The site on this target, the regulatory protein zeste from Aphidinae, poses a mixed chemical problem. A helix ends in small alanines and runs into a loop bearing a leucine, with acidic and basic side chains nearby. A binder has to cover modest nonpolar patches while finding partners for the polar groups and exposed backbone around them.

The target sequence is: MSEKVIKGNPVFQADELNLLDSLLYKYRNILENKHKGAVQVAQKTKYWSIVTNEFNAASLNITRTIANLRKCWENRKNAKKAELCAEKRSRKKLAVGQKKQHVPI

The starting nanobody is: QVQLQESGGGLVQAGGSLRLSCAASGSGFRILSMGWYRQAPGKEREFVAGISSGGRIHYADSVKGRFTISRDNDTVYLQMNSLKPEDTAVYYCAAATLDLLPGGTIRRYWGQGTQVTVSS

Co-folded model of the target and the binder:
């Protein structure tokens, strides 16, 4: 489709994130397959194209690329992983909250 | 199959008004969003206004305050006020649909377009 596209990759709005989450869940059996064979890679590529086509069909004023959507998904996973790591580190500090002690000579 | 039928285009003097309508017809789908795009001669098609699922409304900066989009069931309207020669274009209706069958696919459909010409 030849249409004027908004330049850049604007910040994803909440309704866009909800839509993306729904599409990724719908196709999760293909997209989250951990196998790395050539057939599975080809299927993932095909289904990322399907997700992107459906996303852009529903989105009105912004057209996103496959790369934009995959990066959005990776960024969300990385942010969640970083959040969980920070919480684990904070809990470890609280659990080991031993004060420094002087050793007498 | 979804069909979109536009109406309401025409010739109007600058400063005038037009109201576009687009009705979706067919069976086996639910309309998620509807909107309007336009294409001037020699230019790429551009977004004008849209209503997403849930009723959120979006406008292109160039039409804010002059155009009003509204929707009633499977019909979308575009009230165009304070028209300028720069608004001259073919206006296309678009709709995003969800097939009602299990595992339904989201698709976008386009109307055939309606000419809007704004003379100075």
């Amino acid at each position: 489709m030849s249409e004027k596209v908004i330049k850049g990759n604007p910040v994803f709005q909440a309704d866009e994130l909800n839509l993306l989450d729904s599409l990724l869940y719908k196709y999760r059996n293909i997209l989250e397959n951990k196998h790395k064979g050539a057939v599975q890679v080809a299927q993932k590529t095909k289904y990322w194209s399907i997700v992107t086509n459906e996303f852009n069909a529903a989105s009105l004023n912004i057209t996103r690329t496959i790369a934009n959507l995959r990066k959005c998904w990776e960024n969300r996973k990385n942010a969640k992983k970083a959040e969980l790591c920070a919480e684990k580190r904070s809990r470890k500090k609280l659990a080991v909250g031993q004060k420094k002690q002087h050793v007498p000579i | 199959q979804v069909q979109l039928q536009e109406s309401g285009g025409g010739l109007v003097q600058a400063g005038g008004s037009l109201r576009l309508s687009c009705a979706a017809s067919g069976s086996g789908f639910r309309i998620l969003s509807m909107g309007w795009y336009r294409q001037a001669p020699g230019k790429e098609r551009e977004f004008v206004a849209g209503i997403s699922s849930g009723g959120r409304i979006h406008y292109a900066d160039s039409v804010k305050g002059r155009f009003t989009i509204s929707r009633d069931n499977d019909t979308v309207y575009l009230q165009m006020n304070s028209l300028k020669p720069e608004d001259t274009a073919v206006y296309y209706c678009a709709a995003a649909t969800l097939d009602l069958l299990p595992g339904g696919t989201i698709r976008r459909y386009w109307g055939q377009g309606t000419q809007v010409t704004v003379s100075s």

Numbering runs sequentially along each chain, without an antibody scheme. All structures and binding effects here are computed, and would need experiments to confirm them.

At the start, the binder's Ser33, Tyr37 and Arg108 hydrogen-bond to the target's backbone between Asn56 and Leu60, while framework Phe47 lies against target Leu60 and Asn61. CDR3 meets target Lys26 and Glu54, and CDR2 reaches target Asp15. Each step mutates the best design so far, called the parent, and is compared with it.

## Step 1: Two CDR3 positions

Gly103Tyr + Arg108Asn gives a large predicted loss. In the parent, Gly103 only grazes target Lys26, but Arg108 forms a salt bridge with target Glu3 and hydrogen-bonds to the backbone of Asn56, Ala57 and Ser59. The variant cannot be placed reliably. Asparagine lacks arginine's reach and charge, a plausible cause, though the two mutations cannot be separated here.

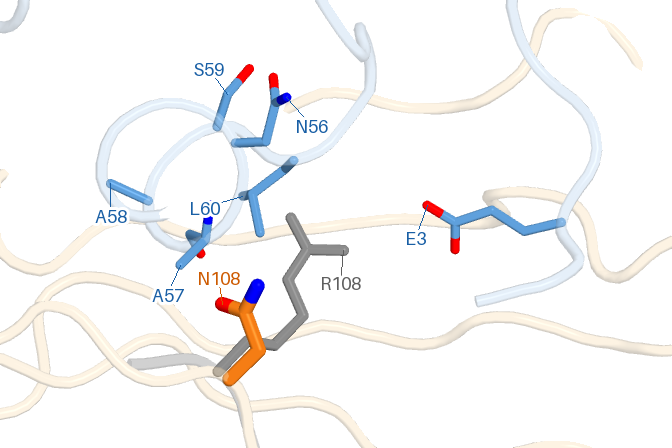
Arg108Asn laid onto the parent's pose near target Glu3 and Asn56 to Leu60, with the old side chain gray, the new one orange and target residues blue. In every panel, a dashed line is a polar contact in that particular model; a bond that most other predictions lack is treated as absent in the text.

## Step 2: The arginines at 56 and 108

Arg56Lys + Arg108Tyr is expected to hurt badly, and leaves no dependable pose. Lysine could in principle keep the CDR2 salt bridge to target Asp15, whereas tyrosine cannot reproduce the several hydrogen-bond donors of Arg108. Suspicion therefore falls on position 108, without proof.

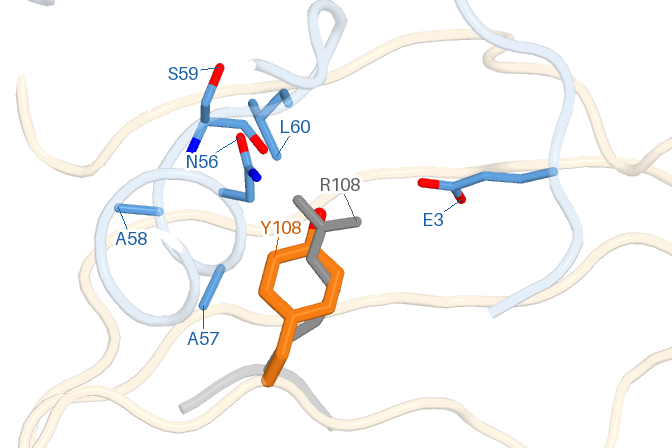
Arg108Tyr superposed on the parent's pose, with target Glu3 and Asn56 to Leu60.

## Step 3: Smaller side chains in CDR3

Ala96Gly + Ile106Val brings a predicted gain, and the pair is carried forward. Ala96 rested against target Ala58, while glycine only brushes Ala57 and Ala58. Val106 keeps isoleucine's backbone hydrogen bond to target Glu54 and its packing against Glu54 and Ala58. Less bulk may let CDR3 settle more comfortably against the helix, but the contacts show no clear cause, and neither mutation can take the credit alone.

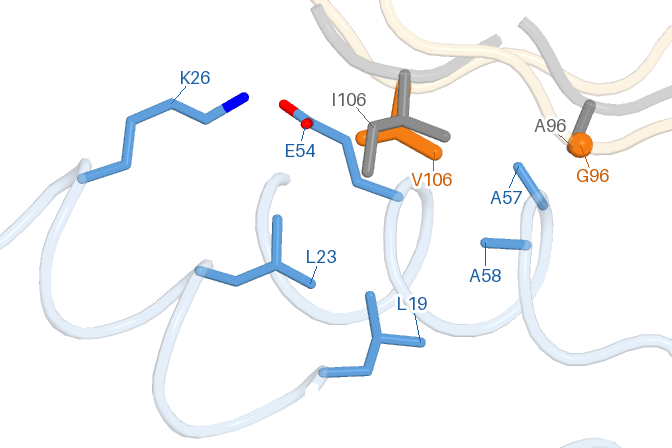
Ile106Val and Ala96Gly beside target Leu19, Leu23, Lys26, Glu54, Ala57 and Ala58.

## Step 4: Positions 55 and 108

A large predicted loss follows Gly55Arg + Arg108Tyr, and the binding geometry becomes uncertain. Gly55 in CDR2 has no lasting target contact, while Arg108 in this parent engages target Glu3, the backbone of Asn56 and Ala57, and the side of Leu60. Tyr108 is shared with step 2, which strengthens the case against it, although Arg55 may contribute.

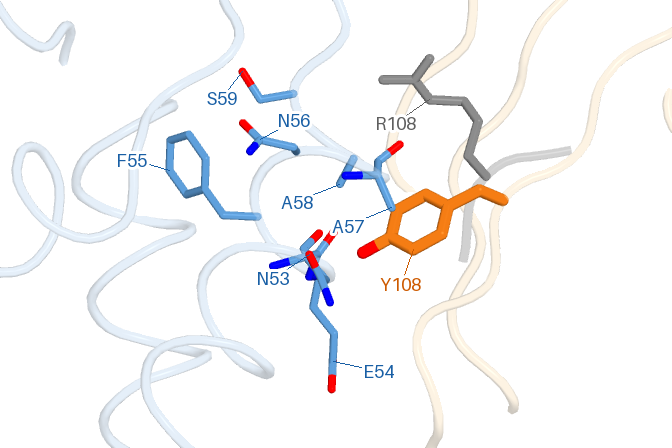
Arg108Tyr overlaid on the parent's pose along target Asn53 to Ser59.

## Step 5: Position 32 in CDR1

Leu32Phe is expected to hurt considerably. Leucine sits against target Ala58, and the larger ring extends to Asp15, Leu19 and Ser59 as well. But the pose shifts, and target Glu54 loses both its packing with the binder's Thr105 and its hydrogen bond to the Val106 backbone. The new CDR1 contacts seem to come at the cost of more valuable ones in CDR3.

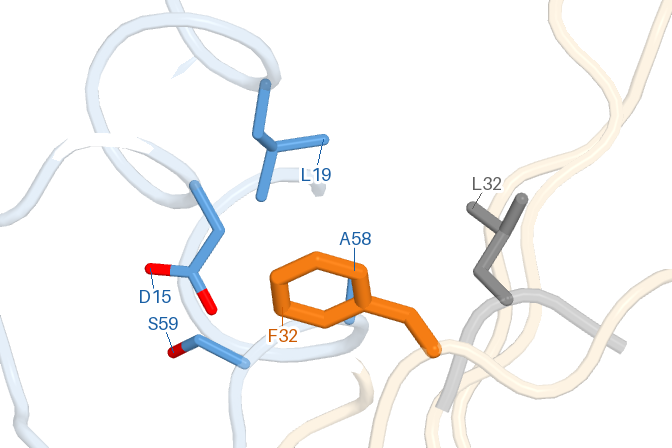
Leu32Phe among target Asp15, Leu19, Ala58 and Ser59.

## Step 6: Position 33 in CDR1

With Ser33Leu, the predicted loss is large. Serine hydrogen-bonds to the backbone of target Ala58 and sits against Leu60, and the leucine variant has no well-defined placement. Leucine might seem a natural neighbor for Leu60, but it removes the hydroxyl and probably crowds a close approach to the target's main chain.

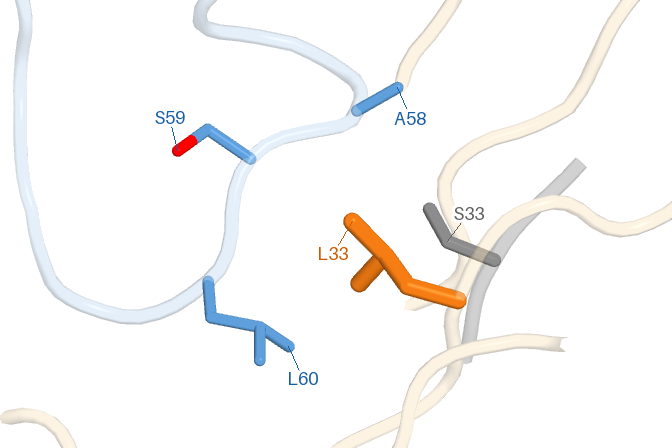
Ser33Leu next to target Ala58, Ser59 and Leu60.

## Step 7: Position 105 in CDR3

Thr105Lys leaves predicted binding about the same, so the parent stays. Threonine lies against target Glu54, whereas lysine makes only glancing contact with Lys26, Ile50 and Glu54. No salt bridge appears, so placing a positive charge near an acid is not enough, perhaps because this flexible side chain remains in solvent.

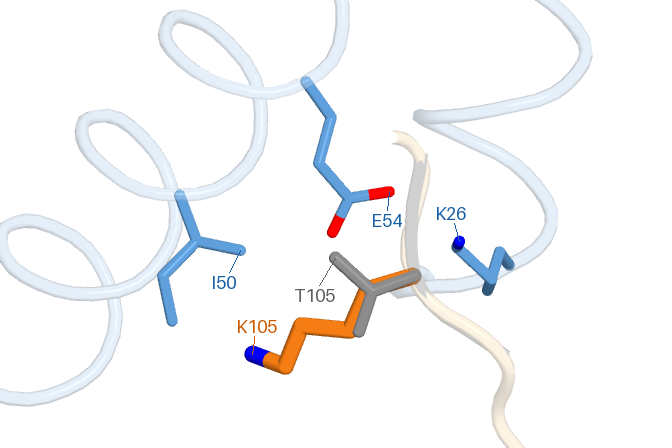
Thr105Lys with target Lys26, Ile50 and Glu54.

## Step 8: Position 107 in CDR3

Arg107Ser produces a large predicted loss. Both arginine and serine merely skim target Ala57, so direct contacts do not explain it. The arginine may support the shape of CDR3 or supply useful charge.

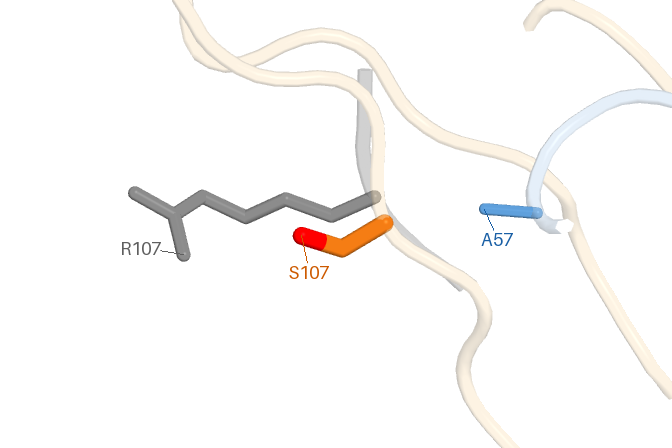
Arg107Ser near target Ala57.

## Step 9: The base of CDR3

Ala94Leu is expected to hurt severely. The alanine makes light contact with target Leu60, and with leucine the complex no longer has a trustworthy arrangement. A likely reading is that the small residue leaves room for Leu60 or for the binder's own neighboring side chains.

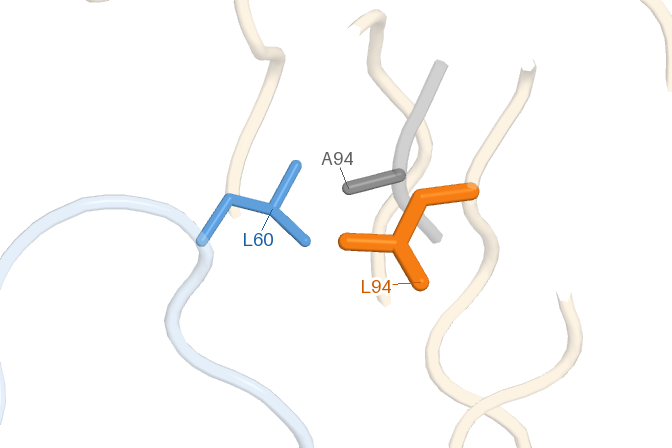
Ala94Leu beside target Leu60.

## Step 10: Positions 102 and 107

For Pro102Ser + Arg107Lys, the prediction is essentially unchanged, and neither mutation is kept. Position 102 makes no persistent target contact with either residue, and Lys107 skims target Ala57 as arginine does. The binder's Thr105 loses its packing against target Glu54. Set beside step 8, this suggests that a long, basic side chain suffices at 107, though Ser102 could mask a cost.

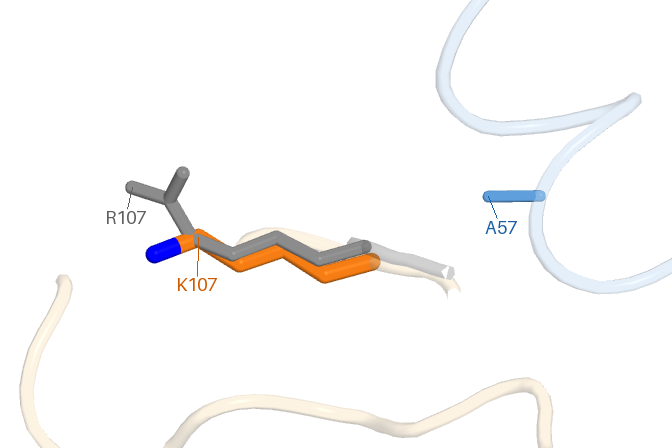
Arg107Lys near target Ala57.

## Step 11: Position 33 again

Ser33Thr is expected to help, and it joins the parent. Threonine keeps the hydrogen bond to the target's Ala58 backbone and the contact with Leu60, and now also packs against Ala58. Elsewhere, the binder's Val106 gives up its contact with Ala58, and Arg108 its contact with Leu60. The contrast with leucine suggests that this position has room for an extra methyl group and benefits from keeping its hydroxyl.

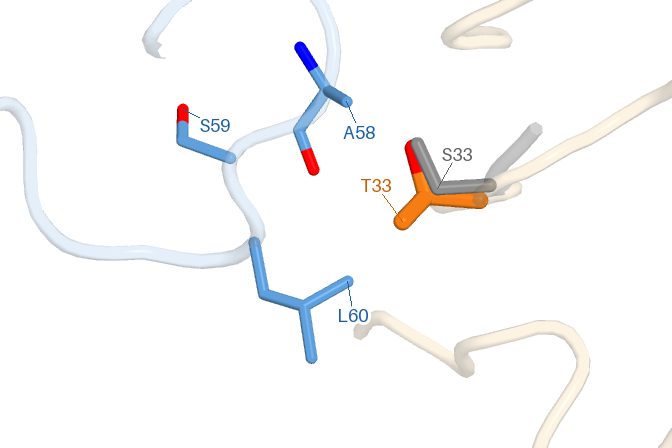
Ser33Thr against target Ala58, Ser59 and Leu60.

## Step 12: Position 106 in CDR3

Val106Lys carries a large predicted loss. Valine rests against target Glu54 and hydrogen-bonds to it through its own backbone, while the lysine variant finds no reliable pose. Although lysine complements glutamate in charge, the target's Leu19 and Leu23 are also nearby. Both isoleucine and valine are accommodated, so a branched nonpolar side chain seems to suit this spot.

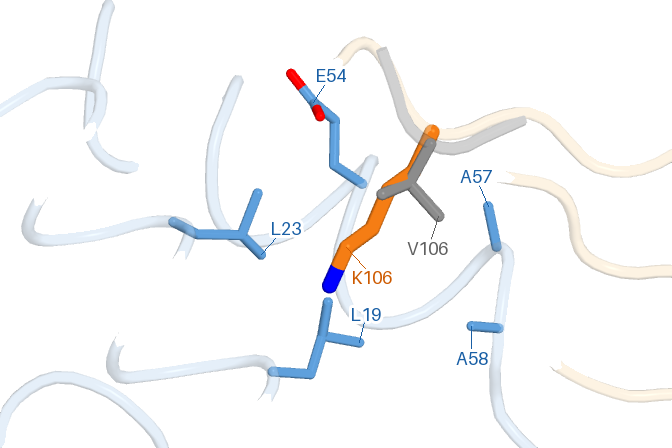
Val106Lys laid onto the parent's pose among target Leu19, Leu23, Glu54, Ala57 and Ala58.

## Step 13: Valine at 108

Arg108Val is expected to hurt greatly. In the current parent, arginine hydrogen-bonds to the backbone of target Ala57 and Ser59 and lies against Ala57. Valine's side chain can donate no hydrogen bonds, and the pose becomes indeterminate. This single mutation shows that replacing Arg108 is enough to cause the kind of predicted loss seen in the earlier pairs.

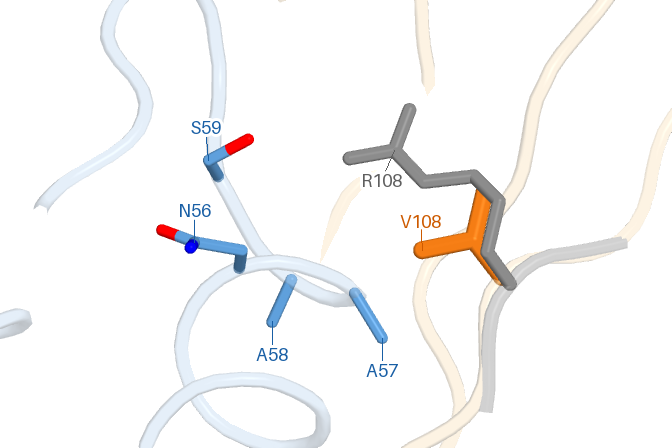
Arg108Val superposed on the parent's pose by target Asn56 to Ser59.

## Step 14: Charge reversal in CDR2

Arg56Glu makes no appreciable difference to predicted binding, and arginine is retained. The salt bridge to target Asp15 disappears, and packing against Gln13 dwindles to a light touch. The binder's Gly54 gains a backbone hydrogen bond to Asp15, while its His58 loses contact with target Asn61. The salt bridge thus appears replaceable, possibly because the new hydrogen bond compensates.

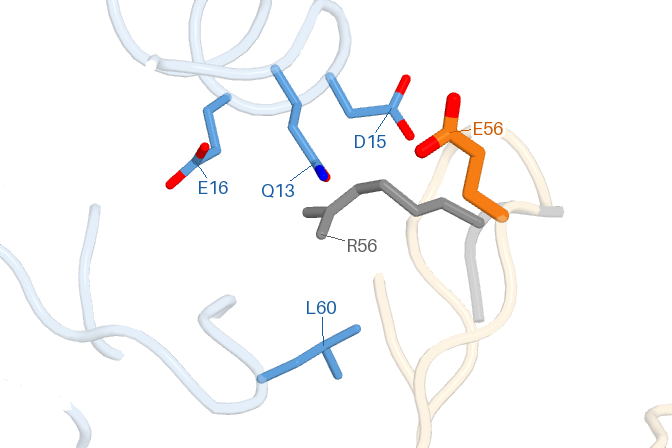
Arg56Glu with target Gln13, Asp15, Glu16 and Leu60.

## Step 15: Tryptophan at 108

Arg108Trp results in a large predicted loss, with no settled pose. Tryptophan offers bulk and a ring NH, but its rigid shape probably cannot reproduce arginine's hydrogen bonds to the backbone of target Ala57 and Ser59. Size alone does not seem to be what this position needs.

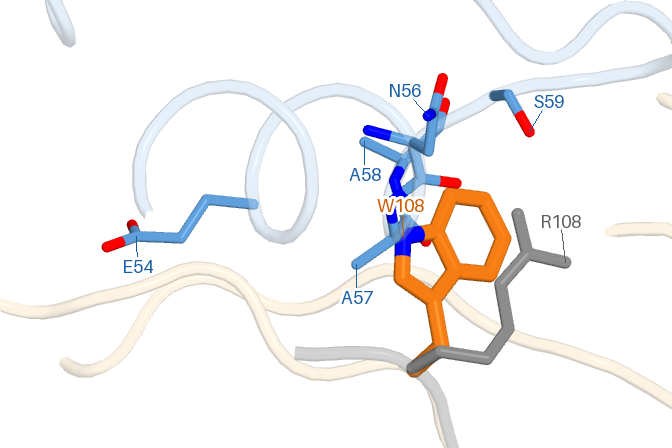
Arg108Trp overlaid on the parent's pose along target Glu54 and Asn56 to Ser59.

## Step 16: Position 50 in CDR2

The predicted loss from Gly50Tyr is large. Glycine just meets target Leu60, and the tyrosine variant cannot be positioned with confidence. As at the binder's Ala94, slight contact need not mean spare room, and the ring probably takes up space that Leu60 needs.

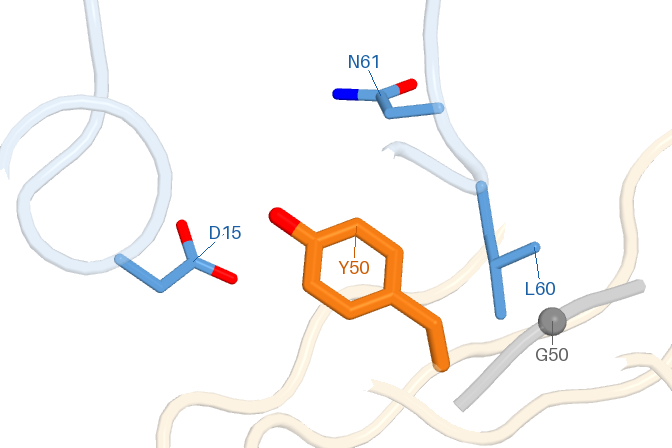
Gly50Tyr near target Asp15, Leu60 and Asn61.

## Step 17: Serine at 108

Arg108Ser is also expected to hurt badly, again leaving the placement unresolved. Serine can hydrogen-bond, but is presumably too short to reach the backbone of target Ala57 and Ser59. Taken together, the replacements point to arginine's combination of length, charge and donors, which suits the carbonyls exposed where a helix ends.

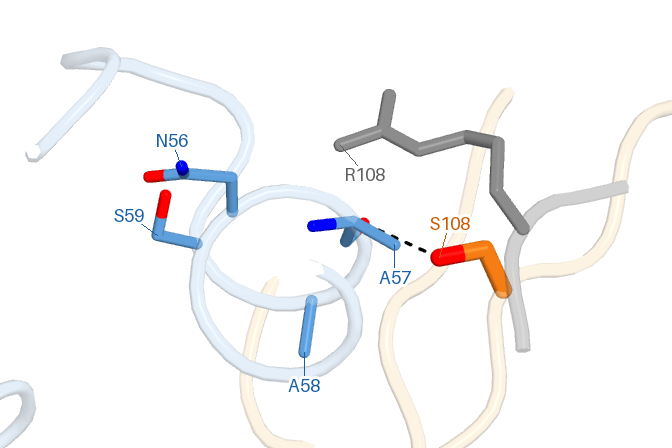
Arg108Ser beside target Asn56 to Ser59.

## Step 18: Position 58 in CDR2

His58Asp yields a predicted gain and is carried forward. Histidine contacts target Asn61, whereas aspartate lies against both Leu60 and Asn61, and the binder's Arg56 now reaches Leu60 too. No new salt bridge or hydrogen bond to the target appears. The shorter side chain may simply let CDR2 close more snugly around the leucine.

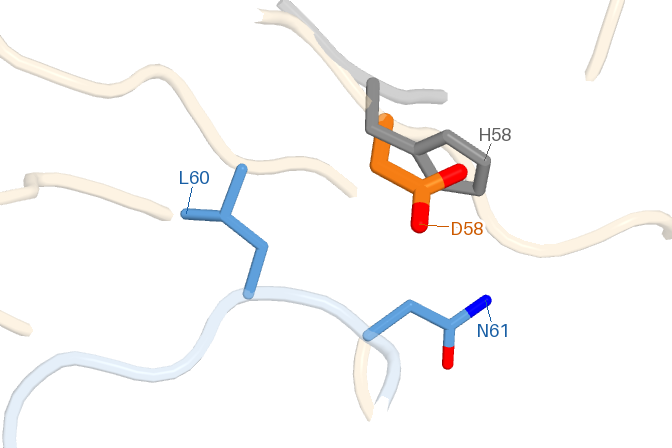
His58Asp against target Leu60 and Asn61.

## Step 19: Position 103 in CDR3

Gly103Phe is predicted to be roughly neutral and is not adopted. Where glycine grazes target Lys26, the ring lies against Tyr25 and Lys26, but the binder's Arg56 loses its contact with Leu60, so the added surface brings no net benefit. Tolerance of a ring here also suggests that Arg108Asn was the main problem in step 1.

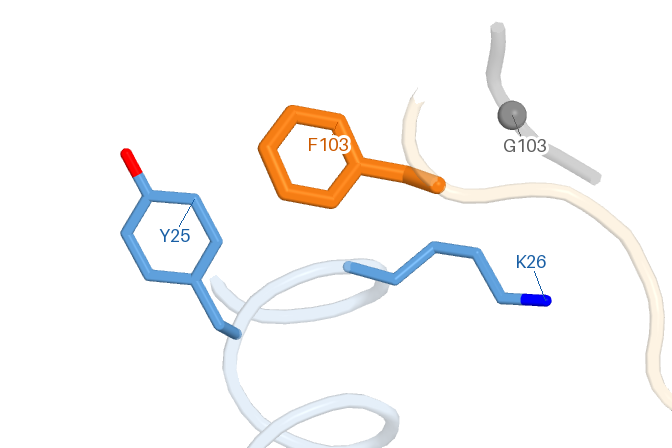
Gly103Phe with target Tyr25 and Lys26.

## The resulting design

The best design carries Ser33Thr + His58Asp + Ala96Gly + Ile106Val. It shows a large predicted gain over the start, and its interface is modelled with confidence.

Its sequence is: QVQLQESGGGLVQAGGSLRLSCAASGSGFRILTMGWYRQAPGKEREFVAGISSGGRIDYADSVKGRFTISRDNDTVYLQMNSLKPEDTAVYYCAAGTLDLLPGGTVRRYWGQGTQVTVSS

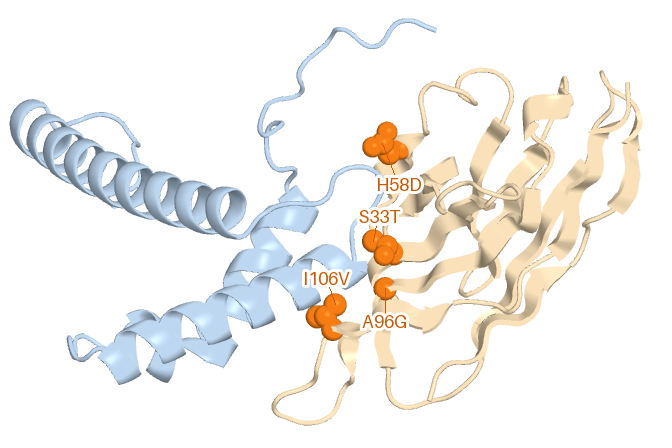
The whole final complex, with the target pale blue, the binder pale orange and the side chains that differ from the start as orange spheres.

## What this target wants

The predictions favor a binder that fits closely around the target's Ala57 to Asn61 and hydrogen-bonds to the backbone there. Arginine at binder position 108 serves Ala57 and Ser59, and no tested substitute matches it. Position 33 wants a small hydroxyl-bearing side chain for Ala58, preferably threonine, with leucine alongside at 32. Target Leu60 is best enclosed by the binder's Thr33, Phe47, Arg56 and Asp58, with positions 50 and 94 kept small.

In CDR3, the favored arrangement preserves the backbone hydrogen bonds from Gly104 to target Lys26 and from Val106 to target Glu54. Position 106 suits a branched nonpolar residue, with valine favored in combination with Gly96, and 107 appears to need a long, basic one. Binder positions 56, 103 and 105 are more forgiving.

The predictions argue against added bulk at 32, 50 and 94, leucine at 33, lysine at 106, serine at 107 and the loss of Arg108. At this site, small adjustments that preserve the backbone hydrogen bonds are expected to help more than extra bulk or charge.